# Side-chain swaps in a nanobody against a YqcC family protein

Target, a YqcC family protein from Cellvibrionaceae (possibly one domain of it): MNKQRAAIAVLLFKLETELRELQLWQNQPPSKEALASTQPFCLDTLELHQWLQFVFIKRISQLLDSGGALPNRCDITPYAEEYWPSSDSSFESLLSCLRQLDAAFVDNG

Starting nanobody: DVQLVESGGGLVQPGGSLRLSCAASGRISDDYIDGWFRQAPGKAREFVVAIYDEDTEVDAVSLEGRFTISRDNAKNTVYLQINSLRPEDTAVYYCASSLTDGGKTFSWFERKIYWGQGTLVTVSS

Backbone model:
Amino acid sequence: MNKQRAAIAVLLFKLETELRELQLWQNQPPSKEALASTQPFCLDTLELHQWLQFVFIKRISQLLDSGGALPNRCDITPYAEEYWPSSDSSFESLLSCLRQLDAAFVDNG
Amino acid sequence: DVQLVESGGGLVQPGGSLRLSCAASGRISDDYIDGWFRQAPGKAREFVVAIYDEDTEVDAVSLEGRFTISRDNAKNTVYLQINSLRPEDTAVYYCASSLTDGGKTFSWFERKIYWGQGTLVTVSS
């Protein structure tokens, strides 16, 4: 596993722990209909933490496990910063993790 | 089940160094992410550093590289080297571990994060 892929794997681990510490990690998945949304981030059917858990982490983990090609960019941070405003410091660690993830997908050679 | 036991905490003076150990048992492969977290009194637990293989580690940017993780798979032990200790580093330090290939189900049923009991580091002049 190259350095980019290993860093992303560690950051997904960090992301899961951030969601758990905020009590945003849930046992029951959203409905199949909610997960089939065609909107960015499933914003019409999912909360952002649900999208992170059941769509983003799952898909990236599957690509890492299979050796599949990773996206060249994810751009989660702009949406997340609107969703969880920086005025609420309880989300700062989560937002920092998402900034690290966005940076890690950009190939810096 | 994976069990993690931290050791090596104690009282140190500012500017000092300390090495923590995390003995792991019950692992089914070498394919774990291992990490260190800490919780200062009255604060939320925070990420310190994690490693996937000998060549890849990710640390918290705010810790300025003073924390280095390593592991010895032959001994099933994870280490945290803490340098240039400051009073704000006083915390209970936890080792954590998660299998990277265990999340093949949609709901991540089998993916687990294992935690140790923690070891206290006190930095005091």

Residues are numbered sequentially along each chain, not by an antibody scheme. All structures and binding effects here are computed, and none is measured.

The site is a helical surface of the target. Nanobody I33, F37, A50, S98 and I113 gather around target F13, while Y52, T56 and V58 in CDR2 cover target A6, A7, V10 and L11. Nanobody R111 and R45 form salt bridges with target E16 and E21, respectively, and W108 in CDR3 lies against target I57 and K58.

Every swap is in the nanobody. Each variant is built on and compared with the current lead, which at first is the starting sequence.

## Variant 1: A50M

With A50M in CDR2, predicted affinity decreases sharply. The alanine sits against target F13, and with methionine there the model cannot place the nanobody reliably. A spot that suits a methyl group probably lacks room for a long side chain, even a hydrophobic one. A50 stays.

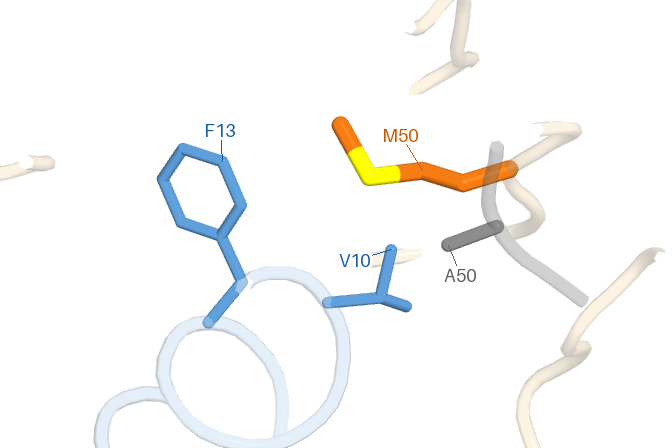
A50M near target V10 and F13, with the old side chain in gray, the new one in orange and target residues in blue. Each close-up shows one of several predicted models, with close polar atoms joined by dashes; a bond that most other predictions lack is treated as absent in the text.

## Variant 2: Y52R and I113L

Pairing Y52R in CDR2 with I113L in CDR3 decreases predicted affinity. Y52 rests on target M1 and A6, and I113 on target F13 and E16, but the variant has no dependable binding geometry. Arginine brings charge to a largely nonpolar patch, and leucine moves a branch point. Either could be responsible, and neither is kept.

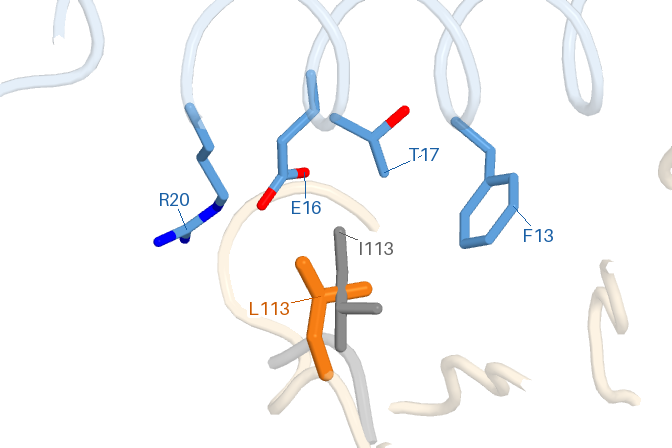
I113L beside target F13, E16, T17 and R20.

## Variant 3: R111K

Predicted affinity decreases with R111K in CDR3. The arginine forms a salt bridge with target E16, whereas the lysine variant's placement is uncertain. Charge alone seems insufficient: lysine is shorter and lacks the flat guanidinium group that can hydrogen-bond to both oxygens of a carboxylate. The current lead is unchanged.

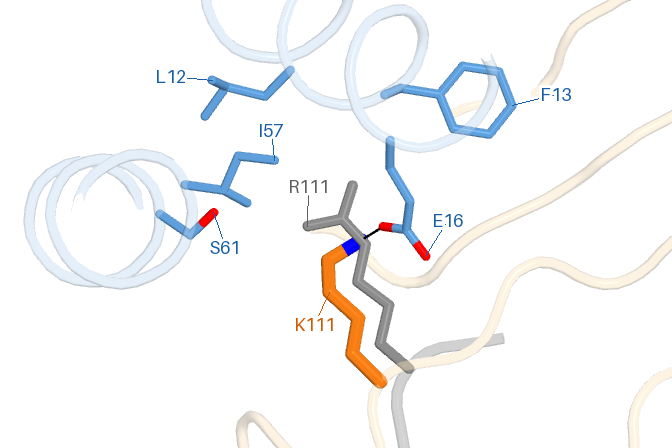
R111K among target L12, F13, E16, I57 and S61.

## Variant 4: R111M

R111M brings a large decrease in predicted affinity. Methionine keeps a long, flexible chain but cannot form the salt bridge to target E16, and no convincing complex emerges. It fares worse than lysine, which suggests that the positive charge has value of its own. The swap is dropped.

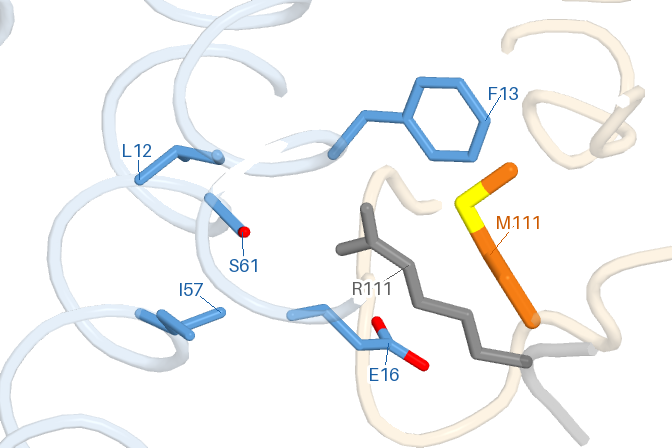
R111M with target L12, F13, E16, I57 and S61.

## Variant 5: T100S and R111G

When T100S and R111G go into CDR3 together, predicted affinity decreases steeply. T100 only grazes target D65, while R111 pairs with target E16. The variant's orientation on the target is unresolved. Losing the arginine side chain is the likelier cause, given the earlier swaps there, though the two effects are not separated. Both are discarded.

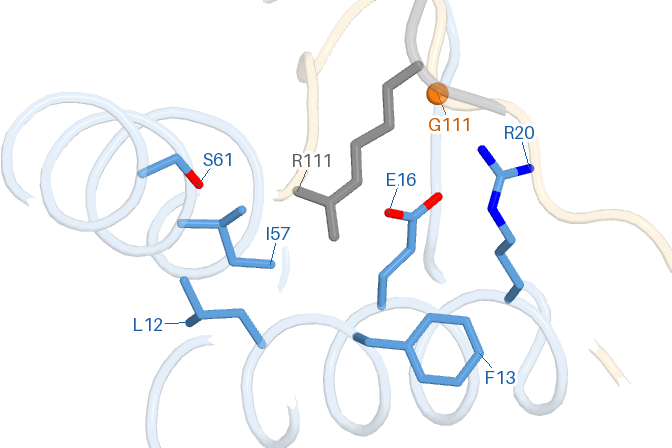
R111G near target L12, F13, E16, R20, I57 and S61.

## Variant 6: R111T

For R111T, the decrease in predicted affinity is large. Threonine can donate a hydrogen bond, but it is neutral and probably too short to reach target E16 as arginine does. The model finds no trustworthy arrangement, and the current lead keeps R111.

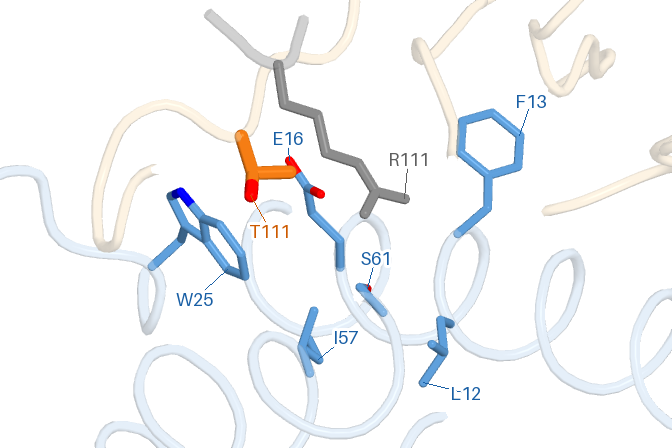
R111T alongside target L12, F13, E16, W25, I57 and S61.

## Variant 7: I113K

Swapping in I113K decreases predicted affinity markedly. The isoleucine touches target F13 and E16, so a lysine might seem well placed to pair with the glutamate. Instead, the docking becomes unreliable. Hydrophobic cover for the F13 ring probably matters more here than an extra charge, and I113 is retained.

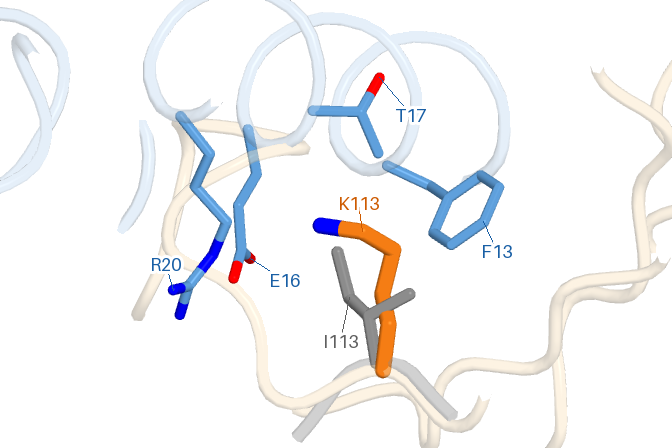
I113K laid onto the earlier design's pose, with target F13, E16, T17 and R20.

## Variant 8: R111I

Predicted affinity decreases heavily with R111I. A branched hydrocarbon offers nothing to the carboxylate of target E16, arginine's partner, and the complex is poorly defined. As with methionine, hydrophobic bulk appears to be no substitute for the salt bridge. The starting sequence remains the current lead.

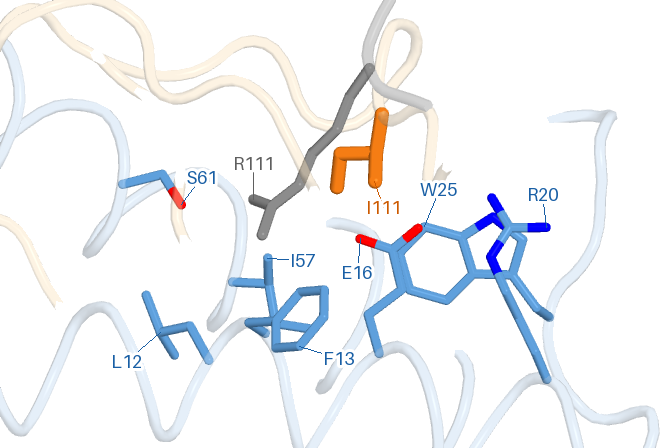
R111I overlaid on the earlier design's pose, near target L12, F13, E16, R20, W25, I57 and S61.

## Variant 9: D59Y

With D59Y in CDR2, predicted affinity increases. Aspartate and tyrosine both make only glancing contact with target Q100, so the contacts do not explain the gain. Removing a negative charge or steadying the nanobody's own surface might contribute. This variant becomes the current lead.

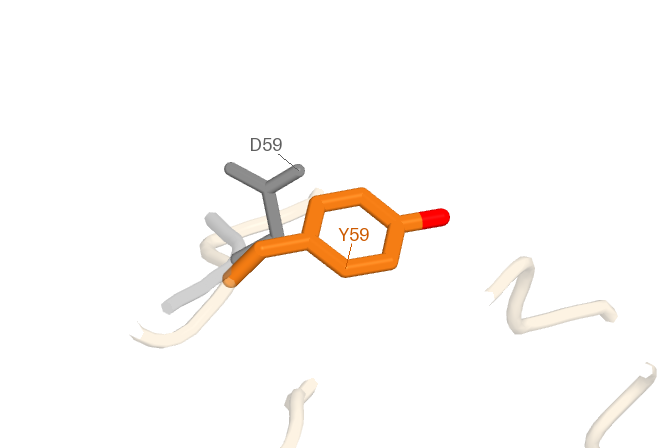
D59Y, with no target residue close enough to be drawn.

## Variant 10: D55E and T56K

The CDR2 pair D55E and T56K produces a large decrease in predicted affinity. D55 has a backbone-mediated hydrogen bond with target K3, and T56 fits against target A6 and A7. After the swaps, the model cannot settle on a binding mode. A long, charged lysine looks ill suited to those alanines, but the glutamate may share the blame. Neither carries forward.

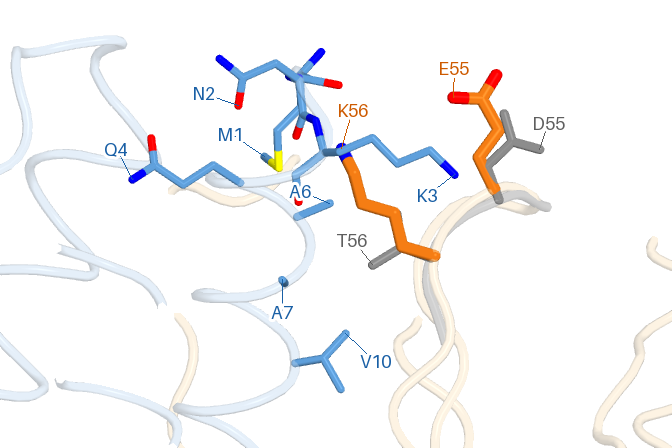
D55E and T56K laid onto the earlier design's pose, by target M1, N2, K3, Q4, A6, A7 and V10.

## Variant 11: G103A

G103A in CDR3 decreases predicted affinity. The glycine brushes target D65, while the alanine has no persistent contact. Elsewhere, nanobody F109 gains packing against target F54, and R45 loses its packing against target E21. Glycine permits backbone angles that alanine disfavors, so the added methyl may reshape the loop. G103 stays.

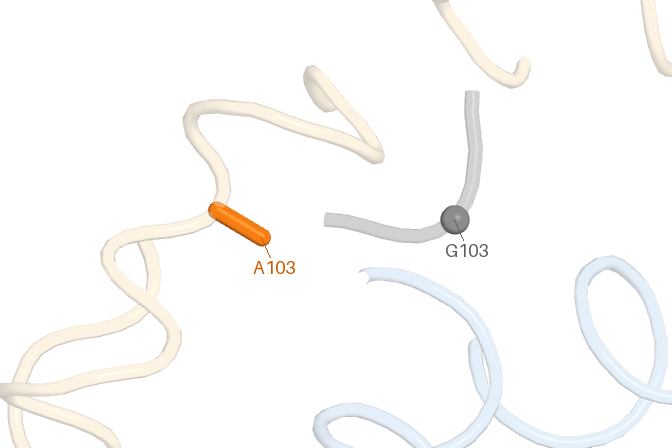
G103A, with the old binder laid onto the new pose and no target residue near enough to draw.

## Variant 12: T56M and V58F

Predicted affinity decreases substantially with T56M and V58F in CDR2. Position 56 moves from target A6 and A7 to K3 and A6. Position 58 gives up target V10 and L11 and touches A7 instead. The whole nanobody shifts, with I113 picking up target T17 and R45 no longer packing against target E21. Together, the larger side chains seem to push it out of a close fit, and both are rejected.

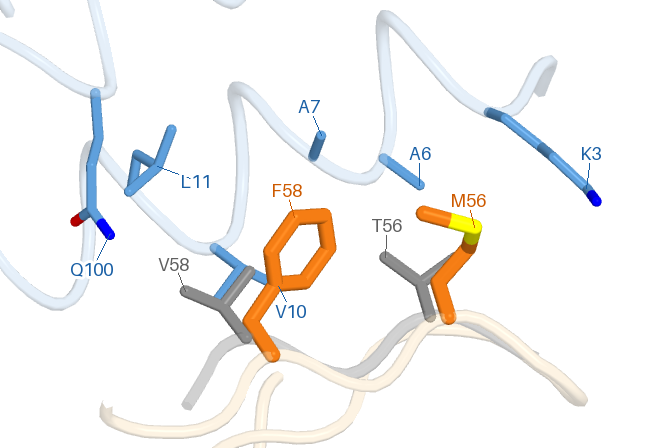
T56M and V58F with target K3, A6, A7, V10, L11 and Q100.

## Variant 13: R111Y

A large decrease in predicted affinity follows R111Y. In the current lead, R111 only skims target E16 and S61, yet with tyrosine the nanobody has no well-defined placement. Those faint contacts do not account for so large a loss. A neutral, rigid ring may simply be a poor neighbor for E16 compared with arginine, which is kept.

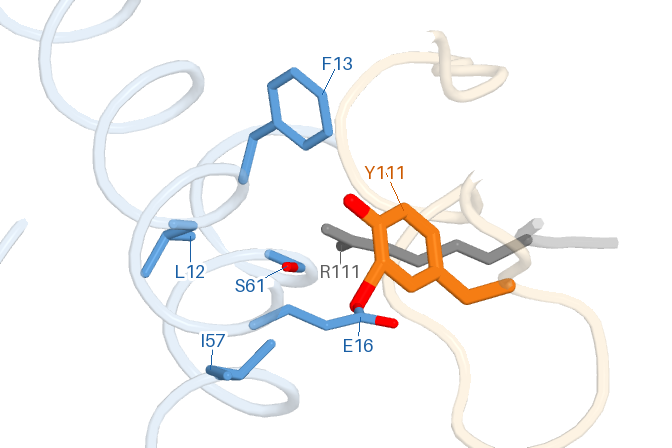
R111Y among target L12, F13, E16, I57 and S61.

## Variant 14: W108F and R111G

Combining W108F with R111G decreases predicted affinity greatly. In the current lead, W108 lies on target Q53 and K58, and R111 lightly touches target E16 and S61. The variant yields no credible geometry. Phenylalanine offers less surface than tryptophan and lacks its NH donor, but every R111 swap so far has hurt, so the cost of W108F itself is unknown. Both are dropped.

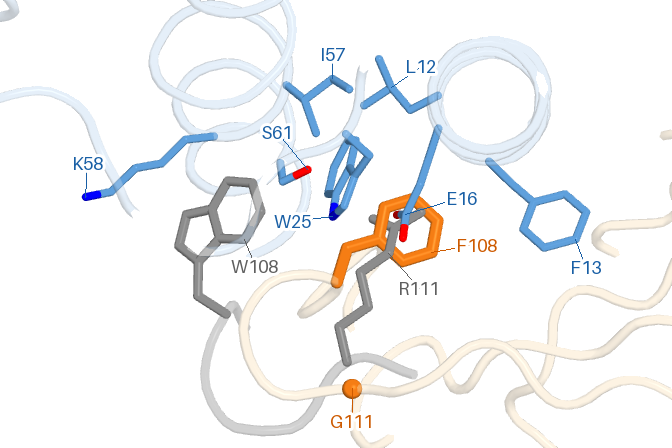
W108F and R111G overlaid on the earlier design's pose, with target L12, F13, E16, W25, I57, K58 and S61.

## Variant 15: K104H

With K104H in CDR3, predicted affinity decreases. The lysine just reaches target D65, and the shorter, mostly neutral histidine makes no lasting contact. A weak attraction to that aspartate may have been lost. The current lead keeps K104.

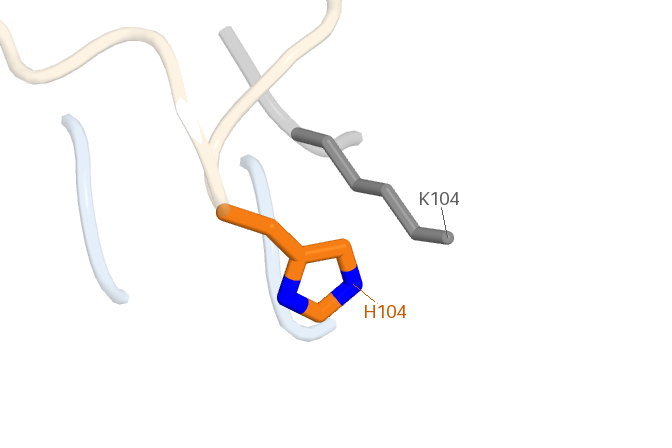
K104H, with the old binder laid onto the new pose and no target residue within drawing range.

## Variant 16: Y52W and F106W

Predicted affinity decreases sharply for Y52W in CDR2 plus F106W in CDR3. Y52 contacts target M1 and A6, and F106 contacts target S61. With both enlarged, the model is unsure where the nanobody sits. Crowding is plausible at either position, and neither tryptophan is adopted.

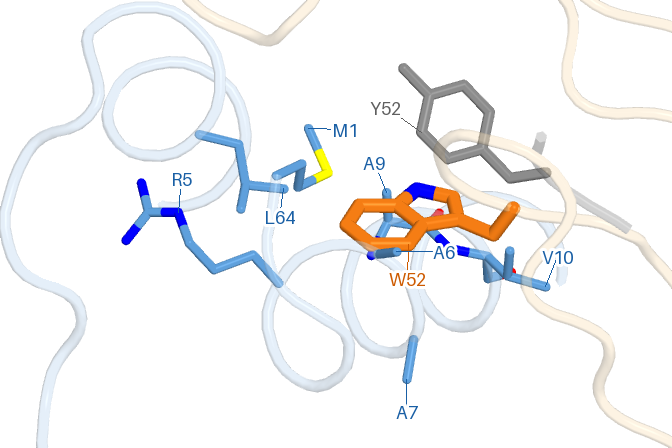
Y52W laid onto the earlier design's pose, near target M1, R5, A6, A7, A9, V10 and L64.

## Variant 17: S98T and F106T

S98T together with F106T, both in CDR3, increases predicted affinity. Position 98 stays against target F13, now with an extra methyl that may improve the fit. Position 106 loses its contact with target S61 and finds no steady replacement, so the phenyl ring appears dispensable in this combination. Neither swap can be credited alone, and both enter the current lead.

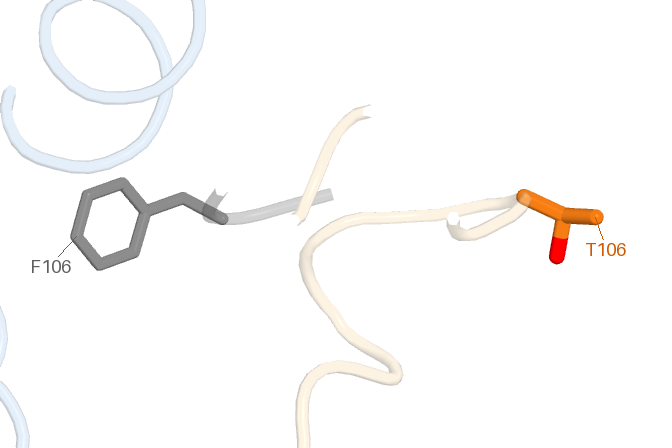
F106T, with the old binder laid onto the new pose and no target residue close enough to show.

## Variant 18: A50P and F109W

With A50P in CDR2 and F109W in CDR3, predicted affinity decreases by a wide margin. In the current lead, A50 meets target F13 and F109 meets target F54, but the variant cannot be positioned with confidence. Proline removes a backbone NH and may distort the strand, while tryptophan needs more room. Either could upset the fit, and neither is kept.

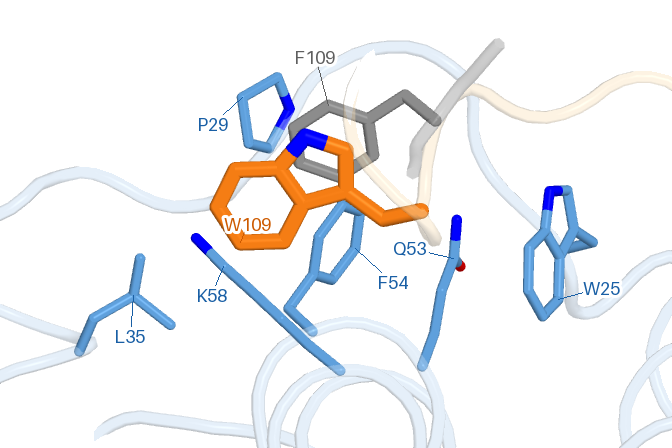
F109W with target W25, P29, L35, Q53, F54 and K58.

## Variant 19: T100R

Predicted affinity increases with T100R in CDR3. The threonine grazes target D65, while the arginine holds no consistent target contact. The new packing appears in CDR2, where Y52 gains target A9 and V10, and V58 gains target A7. The benefit therefore looks indirect, perhaps a small change in how the nanobody sits. This variant becomes the current lead.

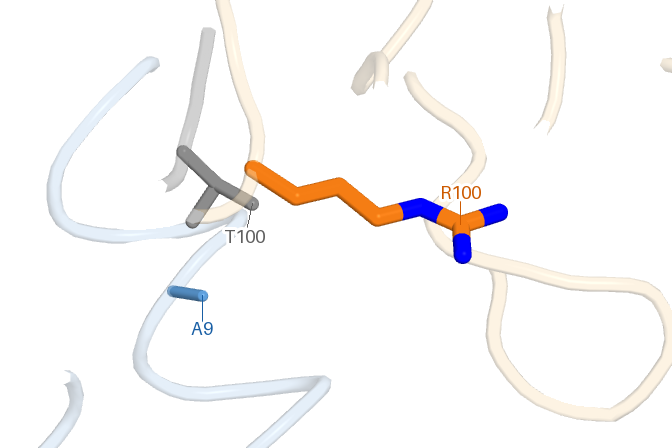
T100R shown with target A9.

## The resulting design

The best design overall is variant 19: DVQLVESGGGLVQPGGSLRLSCAASGRISDDYIDGWFRQAPGKAREFVVAIYDEDTEVYAVSLEGRFTISRDNAKNTVYLQINSLRPEDTAVYYCASTLRDGGKTTSWFERKIYWGQGTLVTVSS

It carries D59Y, S98T, T100R and F106T. Its predicted affinity is far higher than at the start, and its interface is modelled with confidence.

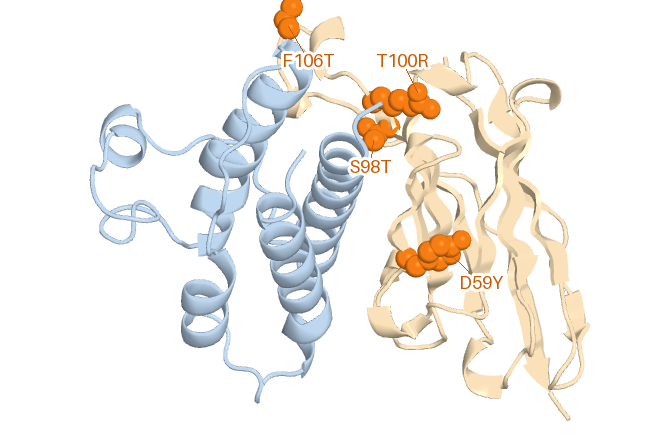
The whole final complex, with the target in pale blue, the binder in pale orange and side chains that differ from the start as orange spheres.

## What this target wants from a binder

The predictions favor a close, mostly hydrophobic fit around target F13, supplied by nanobody I33, F37, A50, T98 and I113. Position 50 appears to need a small side chain, and position 113 a nonpolar one. Next door, aromatic Y52 and compact T56 and V58 cover target A6, A7, A9, V10 and L11. W108 lays a broad ring against target I57 and K58, and F47 rests on target K14.

Arginine is favored at 111, opposite target E16, where even lysine lowers predicted affinity. R45 supplies the salt bridge to target E21, though it was never swapped. Near target D65, the predictions favor keeping K104 and the flexible G103, which has a backbone-mediated hydrogen bond with D65 in the final model. Nanobody D101 also lies close to D65, an untested pairing of like charges.

The models argue against bulk at 50, lysine at 113, enlarging 56 and 58 together, and any tested replacement of R111. They favor tyrosine at 59, arginine at 100 and the threonine pair at 98 and 106, which leave the central contacts in place and, apart from T98, have little direct contact with the target.